Side-chain substitutions in a nanobody against a plant copper chaperone

The starting design is a nanobody that rests all three binding loops, CDR1 to CDR3, against a flowering-plant cytochrome c oxidase copper chaperone. All structures and binding effects here are computed, not measured.

Target: MGNAASVTSDAPDSAEEAGQAPAADTKPKKKICCACPDTKKLRDECIVQHGEDACGKWIEAHRQCLRAEGFKV

Starting binder: EVQLVESGGGLVQPGGSLTLSCAASGFTISYSLMAWYRQAPGKKRELVAGITDGGSTHYMDSVKGRFTISRDNAKNSVYLQMNSLRAEDTAVYYCAAVLDYEDGLEFYWGQGTLVTVSS

Numbering is sequential along each chain, not by an antibody scheme. Binder Leu33, Thr52 and His58 cover a helical stretch of the target from Asp44 to Gln49. Binder Asp53 and Asp100 form salt bridges with target Lys40 and Arg43, respectively, while CDR3 runs alongside target Lys29 to Ile32. Each trial modifies the parent sequence, meaning the best design so far.

Trial 1. Binder Ser56 grazes target Glu45. Is S56I a gain, a loss or neutral for binding?

Result: Neutral, as predicted. The variant cannot be placed reliably, so its contacts are unknown.

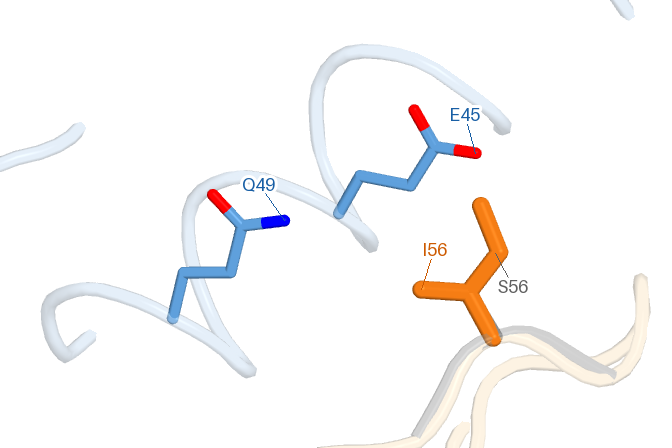
S56I overlaid on the parent's pose near target Glu45 and Gln49, with the old side chain gray, the new orange and target residues blue. The close-ups each come from a single predicted structure, whose polar contacts are dashed; only those that persist from model to model count as bonds in the text.

Trial 2. Binder Ser32 has no stable target contact. Does S32I gain or lose affinity?

Result: Neither, in the prediction. Isoleucine also finds no partner, although binder Leu105 now meets target Glu52.

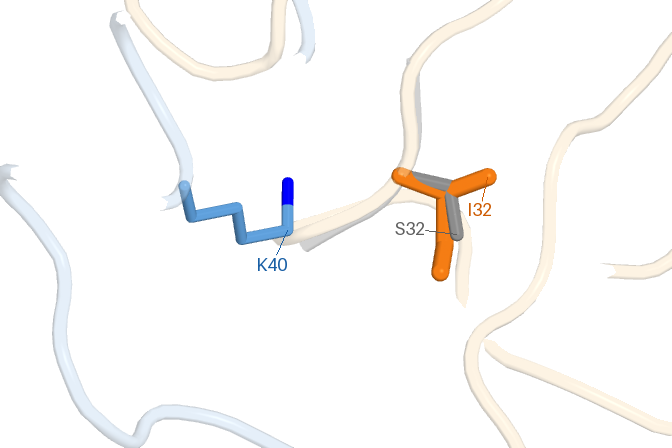
S32I near target Lys40, with the parent overlaid on the new pose.

Trial 3. Binder Tyr101 lies against target Lys29 and Lys31. What is the call on Y101W: keep, cut or indifferent?

Result: Indifferent; predicted binding is flat. The larger ring also reaches target Lys30, without evident benefit.

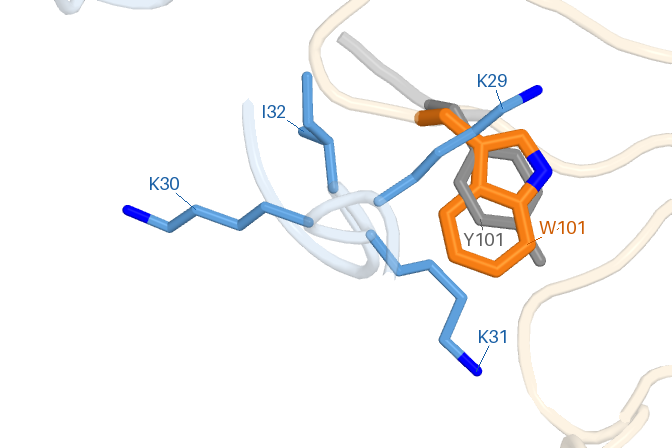
Y101W with target Lys29 to Ile32.

Trial 4. Binder His58 contacts target Val48 and Gln49. Binder Glu102 touches target Ile32 and holds target Lys30 through a salt bridge and a backbone hydrogen bond. Would H58G with E102D beat the parent sequence?

Result: Yes, it is predicted to, and both substitutions carry forward. Gly58 makes little contact, but the backbone of neighboring Thr57 gains a hydrogen bond to target Gln49. Asp102 trades the salt bridge for another hydrogen bond to the backbone of target Lys30. Glycine may let CDR2 settle against the helix, though neither substitution can be credited alone.

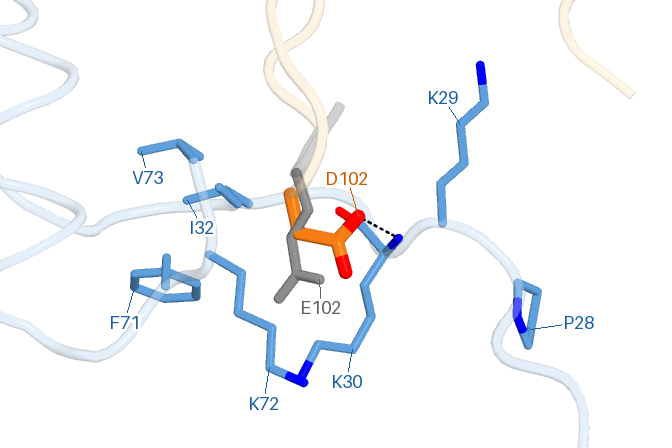
E102D with target Pro28 to Lys30, Ile32 and Phe71 to Val73.

Trial 5. Binder Thr57 bonds to target Gln49 through its backbone. Should T57V bind worse than the parent sequence?

Result: No, it is expected to bind about the same. Valine keeps the bond, probably because it needs no side-chain hydroxyl.

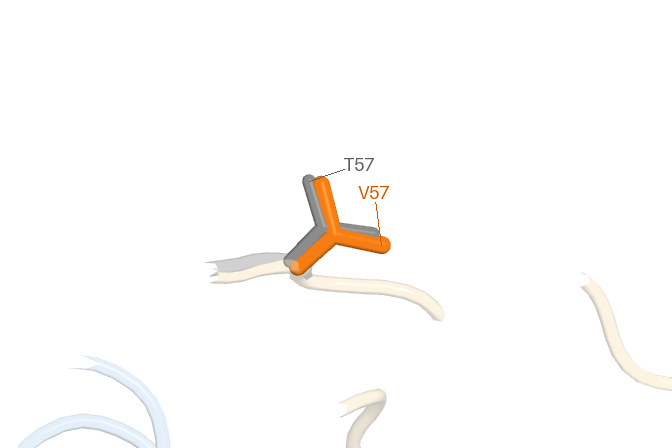
T57V, with no target residue close enough to draw.

Trial 6. Binder Gly58 skims target Val48 and Gln49, and binder Tyr108 brushes target Lys29. Is G58Y with Y108T predicted to be the better binder?

Result: No, predicted comparable. Tyr58 rests on target Val48 and Gln49, while Thr108 has no lasting contact. The pose shifts and binder Thr52 loses its helix contacts, perhaps offsetting the new packing.

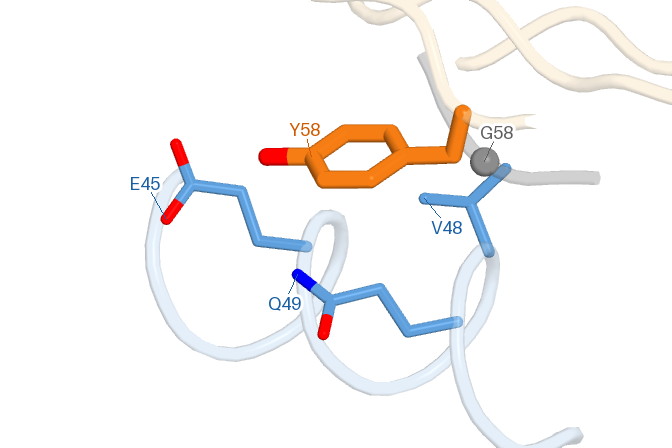
G58Y with target Glu45, Val48 and Gln49.

Trial 7. Binder Tyr101 now lies along target Lys29 to Lys31. Is Y101F a gain, a loss or neutral?

Result: A predicted gain, carried forward. The pose shifts, leaving Phe101 only light contact with target Ile32 and Val73. Binder Asp100 now leans on target Ile32, but CDR3 loses backbone bonds to that residue and Lys30. Removing the hydroxyl may let the loop reseat, though the contacts do not explain the gain.

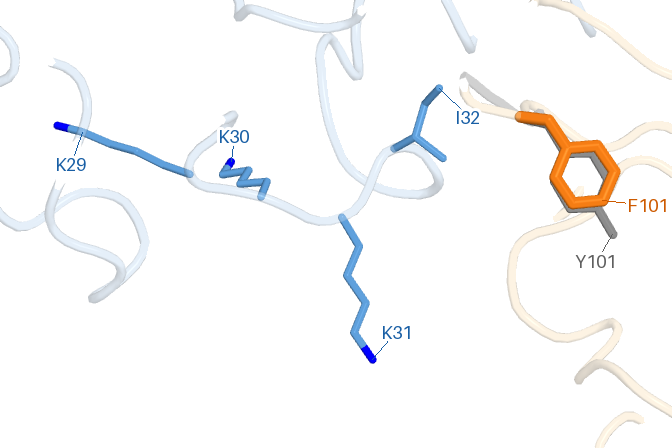
Y101F with target Lys29 to Ile32.

Trial 8. Binder Gly58 only grazes target Val48 and Gln49. Does G58S gain or lose affinity?

Result: It loses predicted affinity. Serine contacts both residues more fully, but the pose shifts and binder Thr57 loses its bond to target Gln49, the likely cost.

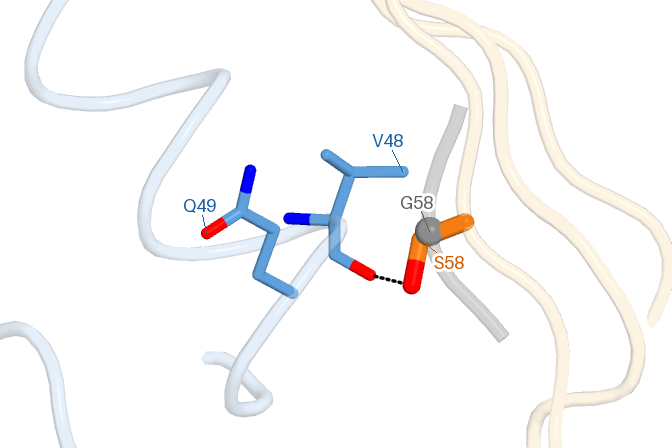
G58S with target Val48 and Gln49.

Trial 9. At the same glycine, beside target Val48 and Gln49, what is the call on G58P: keep, cut or indifferent?

Result: Cut; predicted binding worsens greatly. Proline touches both, but the Thr57 bond disappears and binder Leu105 leaves target Arg43. The rigid ring may prevent the backbone shape that bond needs.

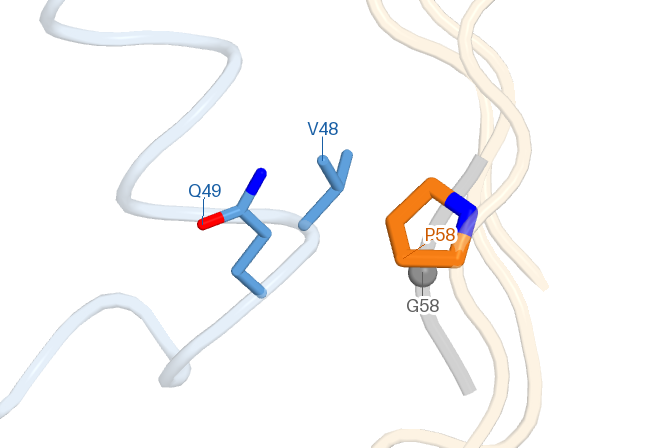
G58P with target Val48 and Gln49.

Trial 10. Binder Asp100 touches target Ile32 and pairs with target Arg43. Would D100S beat the parent sequence?

Result: Probably not; it is predicted to fall short. Neutral serine scarcely reaches the arginine, suggesting that the salt bridge matters.

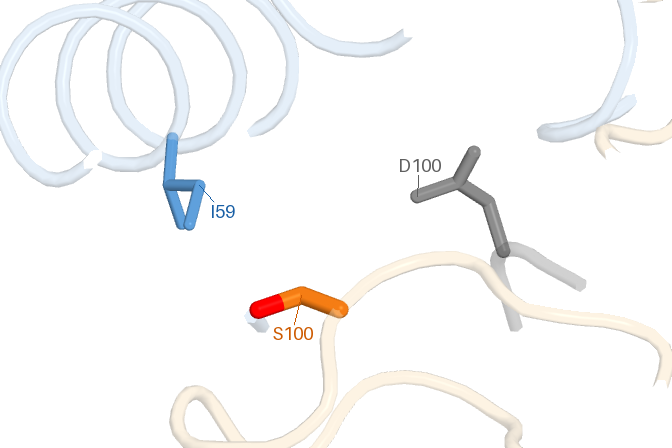
D100S near target Ile59, with the parent overlaid on the new pose.

Trial 11. Binder Gly58 still skims target Val48 and Gln49. Should G58L bind worse than the parent sequence?

Result: Yes, far worse in the prediction. Leucine meets both residues, but the pose shifts, the Thr57 bond breaks and binder Thr52 leaves target Val48. Hydrophobic contact apparently cannot repay those losses.

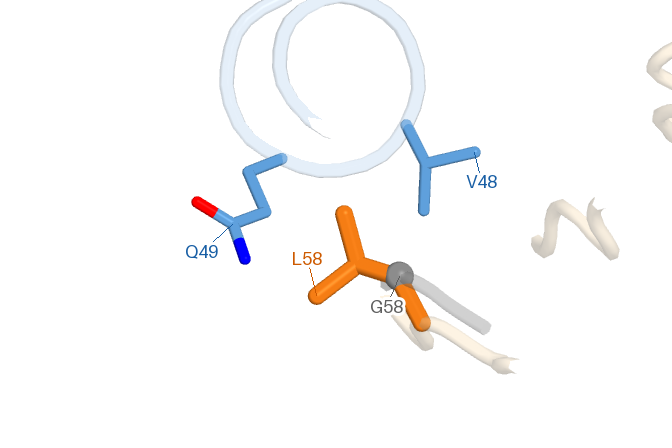
G58L with target Val48 and Gln49.

Trial 12. G58K replaces the same glycine next to target Val48 and Gln49. Is it predicted to be the better binder?

Result: No, predicted far worse. Lysine contacts both, while binder Thr52 leaves target Asp44 and the Thr57 bond is lost again. That bond seems a better explanation than size alone, since the tolerated Tyr58 variant, made from an earlier parent, did not lose it.

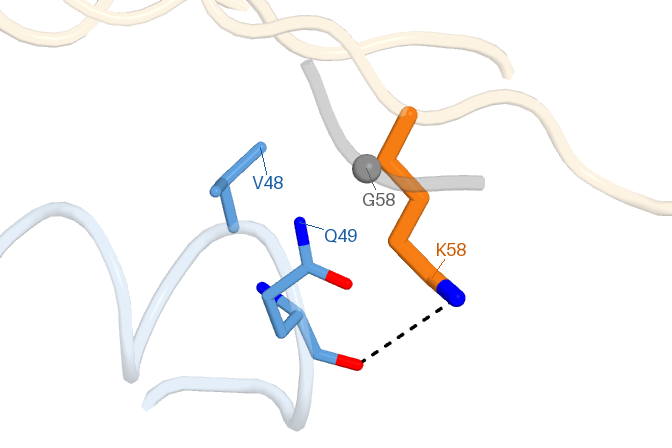
G58K with target Val48 and Gln49.

Trial 13. Binder Leu105 sits against target Arg43 and Ile59. Is L105Y a gain, a loss or neutral?

Result: A large predicted gain, carried forward. In a shifted pose, Tyr105 lies against target Ile59 and Glu52 and hydrogen-bonds to the glutamate. A ring tipped with a hydroxyl plausibly suits this partly hydrophobic, partly charged patch.

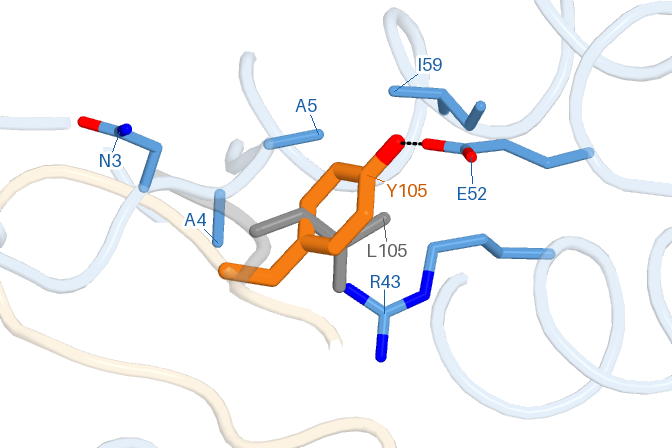
L105Y with target Arg43, Glu52 and Ile59.

Trial 14. Binder Val98 lightly touches target Arg43. Does V98D gain or lose affinity?

Result: Predicted affinity falls sharply. Asp98 forms a salt bridge with the arginine but sits near the negative charge of target Asp44. The pose shifts, and binder Ser56 and Tyr105 lose their hydrogen bonds to target Glu45 and Glu52. Repulsion and lost bonds probably outweigh the new pairing.

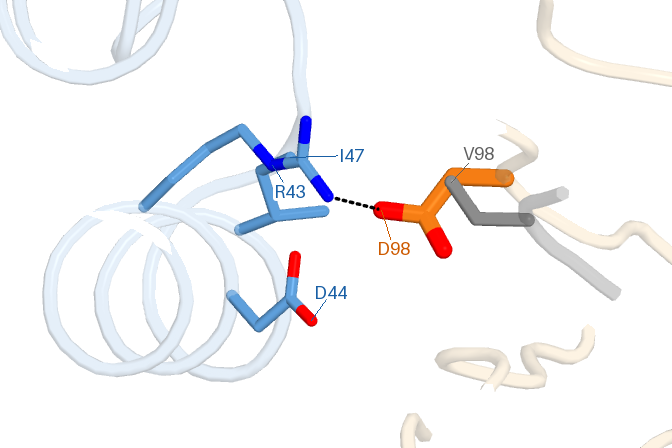
V98D with target Arg43, Asp44 and Ile47.

Trial 15. Binder Asp102 now shares a backbone hydrogen bond with target Val73, and binder Tyr105 engages target Glu52 and Ile59. What is the call on D102E with Y105L: keep, cut or indifferent?

Result: Cut; predicted binding is far weaker. The pose shifts, Glu102 merely brushes target Ile32, Lys72 and Val73, and Leu105 returns to target Arg43 and Ile59. Trial 13 suggests that losing tyrosine contributes, but the share due to D102E is unknown.

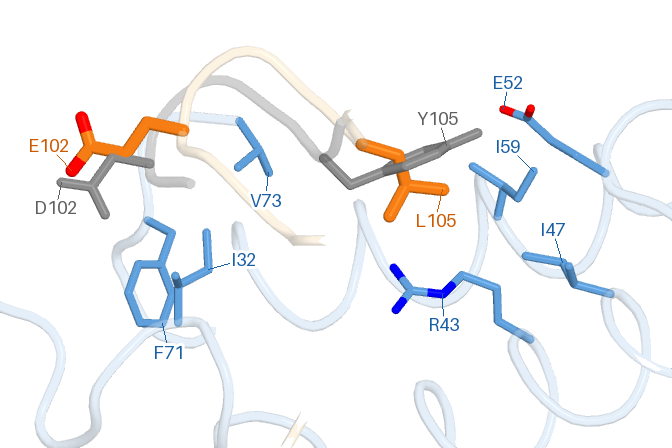
D102E and Y105L with target Ile32, Arg43, Glu52, Ile59 and Val73.

Trial 16. Binder Glu106 has no persistent target contact in this parent. Would E106R beat the parent sequence?

Result: Probably not; they are predicted to be even. Arginine also stays unengaged, which may be why reversing the charge matters little.

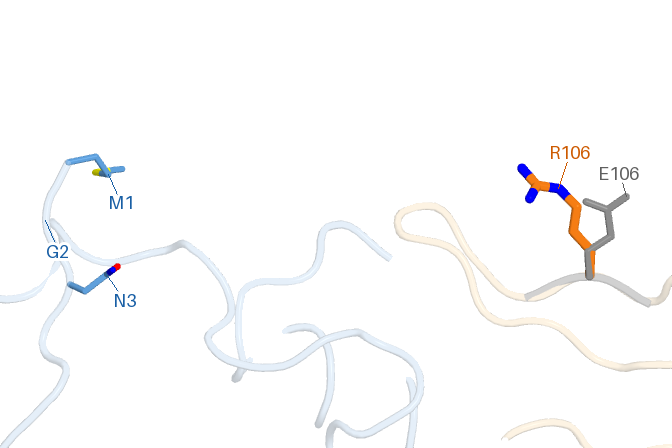
E106R with target Met1, Gly2 and Asn3.

Trial 17. Binder Tyr105 spans target Glu52 and Ile59. Should Y105N bind worse than the parent sequence?

Result: Yes, it is predicted to be far worse. Asparagine makes no stable contact, probably being too short and polar to replace the ring. The shifted binder gains hydrogen bonds from Tyr37 to target Glu52 and from Asp100 to target His62, but loses contacts with target Glu45 and Val73.

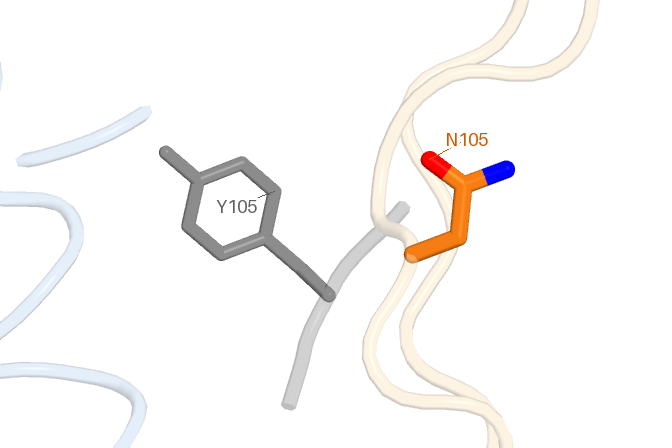
Y105N, with the parent overlaid on the new pose and no target residue close enough to draw.

Trial 18. Binder Leu33 contacts target Asp44, Ile47 and Val48, and binder Thr52 contacts target Asp44, Glu45 and Val48. Is L33Y with T52Y predicted to be the better binder?

Result: No, predicted far worse. The binder adopts a different pose, in which Tyr33 misses target Ile47, and Tyr52 touches target Lys41 and hydrogen-bonds to Glu45. The rings together may be too bulky for the helix face, but their effects cannot be separated.

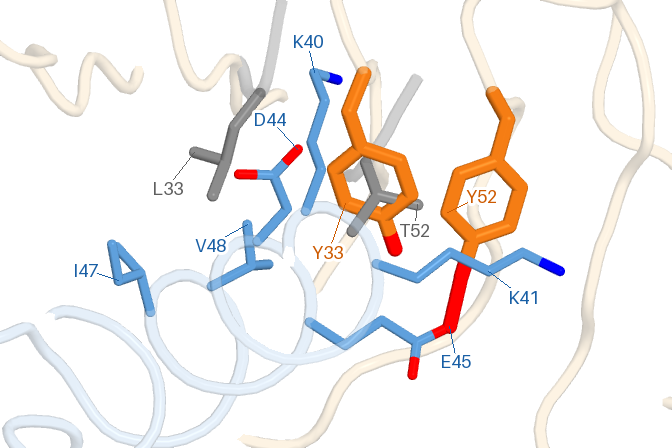
L33Y and T52Y with target Lys41, Asp44, Glu45, Ile47 and Val48.

The best design overall comes from trial 13. It carries H58G, Y101F, E102D and L105Y and is predicted to bind far better than the start.

Final binder: EVQLVESGGGLVQPGGSLTLSCAASGFTISYSLMAWYRQAPGKKRELVAGITDGGSTGYMDSVKGRFTISRDNAKNSVYLQMNSLRAEDTAVYYCAAVLDFDDGYEFYWGQGTLVTVSS

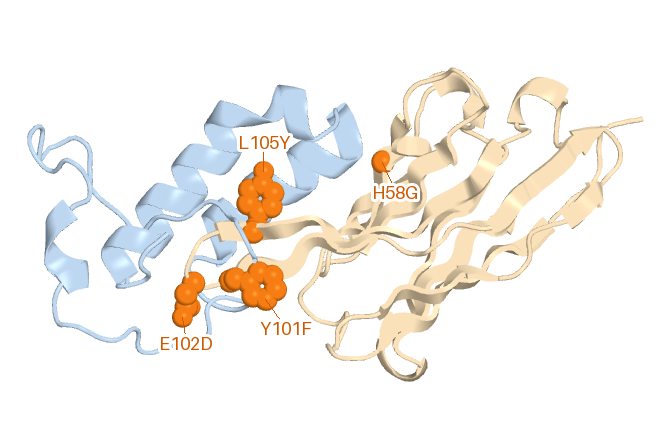
The final complex, target pale blue and binder pale orange, with side chains that differ from the start as orange spheres.

The predictions favor a binder that covers target Asp44 to Val48 with modest side chains, namely Leu33, Thr52 and Ser56, supported by framework Leu47. They favor glycine at binder position 58, apparently to preserve the backbone bond from Thr57 to target Gln49. Binder Tyr31 covers target Cys33 and Cys34, and acidic residues at binder positions 53 and 100 pair with target Lys40 and Arg43. In CDR3, phenylalanine is preferred at 101, and Asp102 bonds through its backbone to target Val73. The clearest preference is tyrosine at 105, which serves both target Glu52 and Ile59.

The predictions argue against losing the Thr57 bond for extra packing, removing the charge at 100, placing an acid at 98 beside target Asp44, shrinking the side chain at 105, or putting tyrosines at both 33 and 52.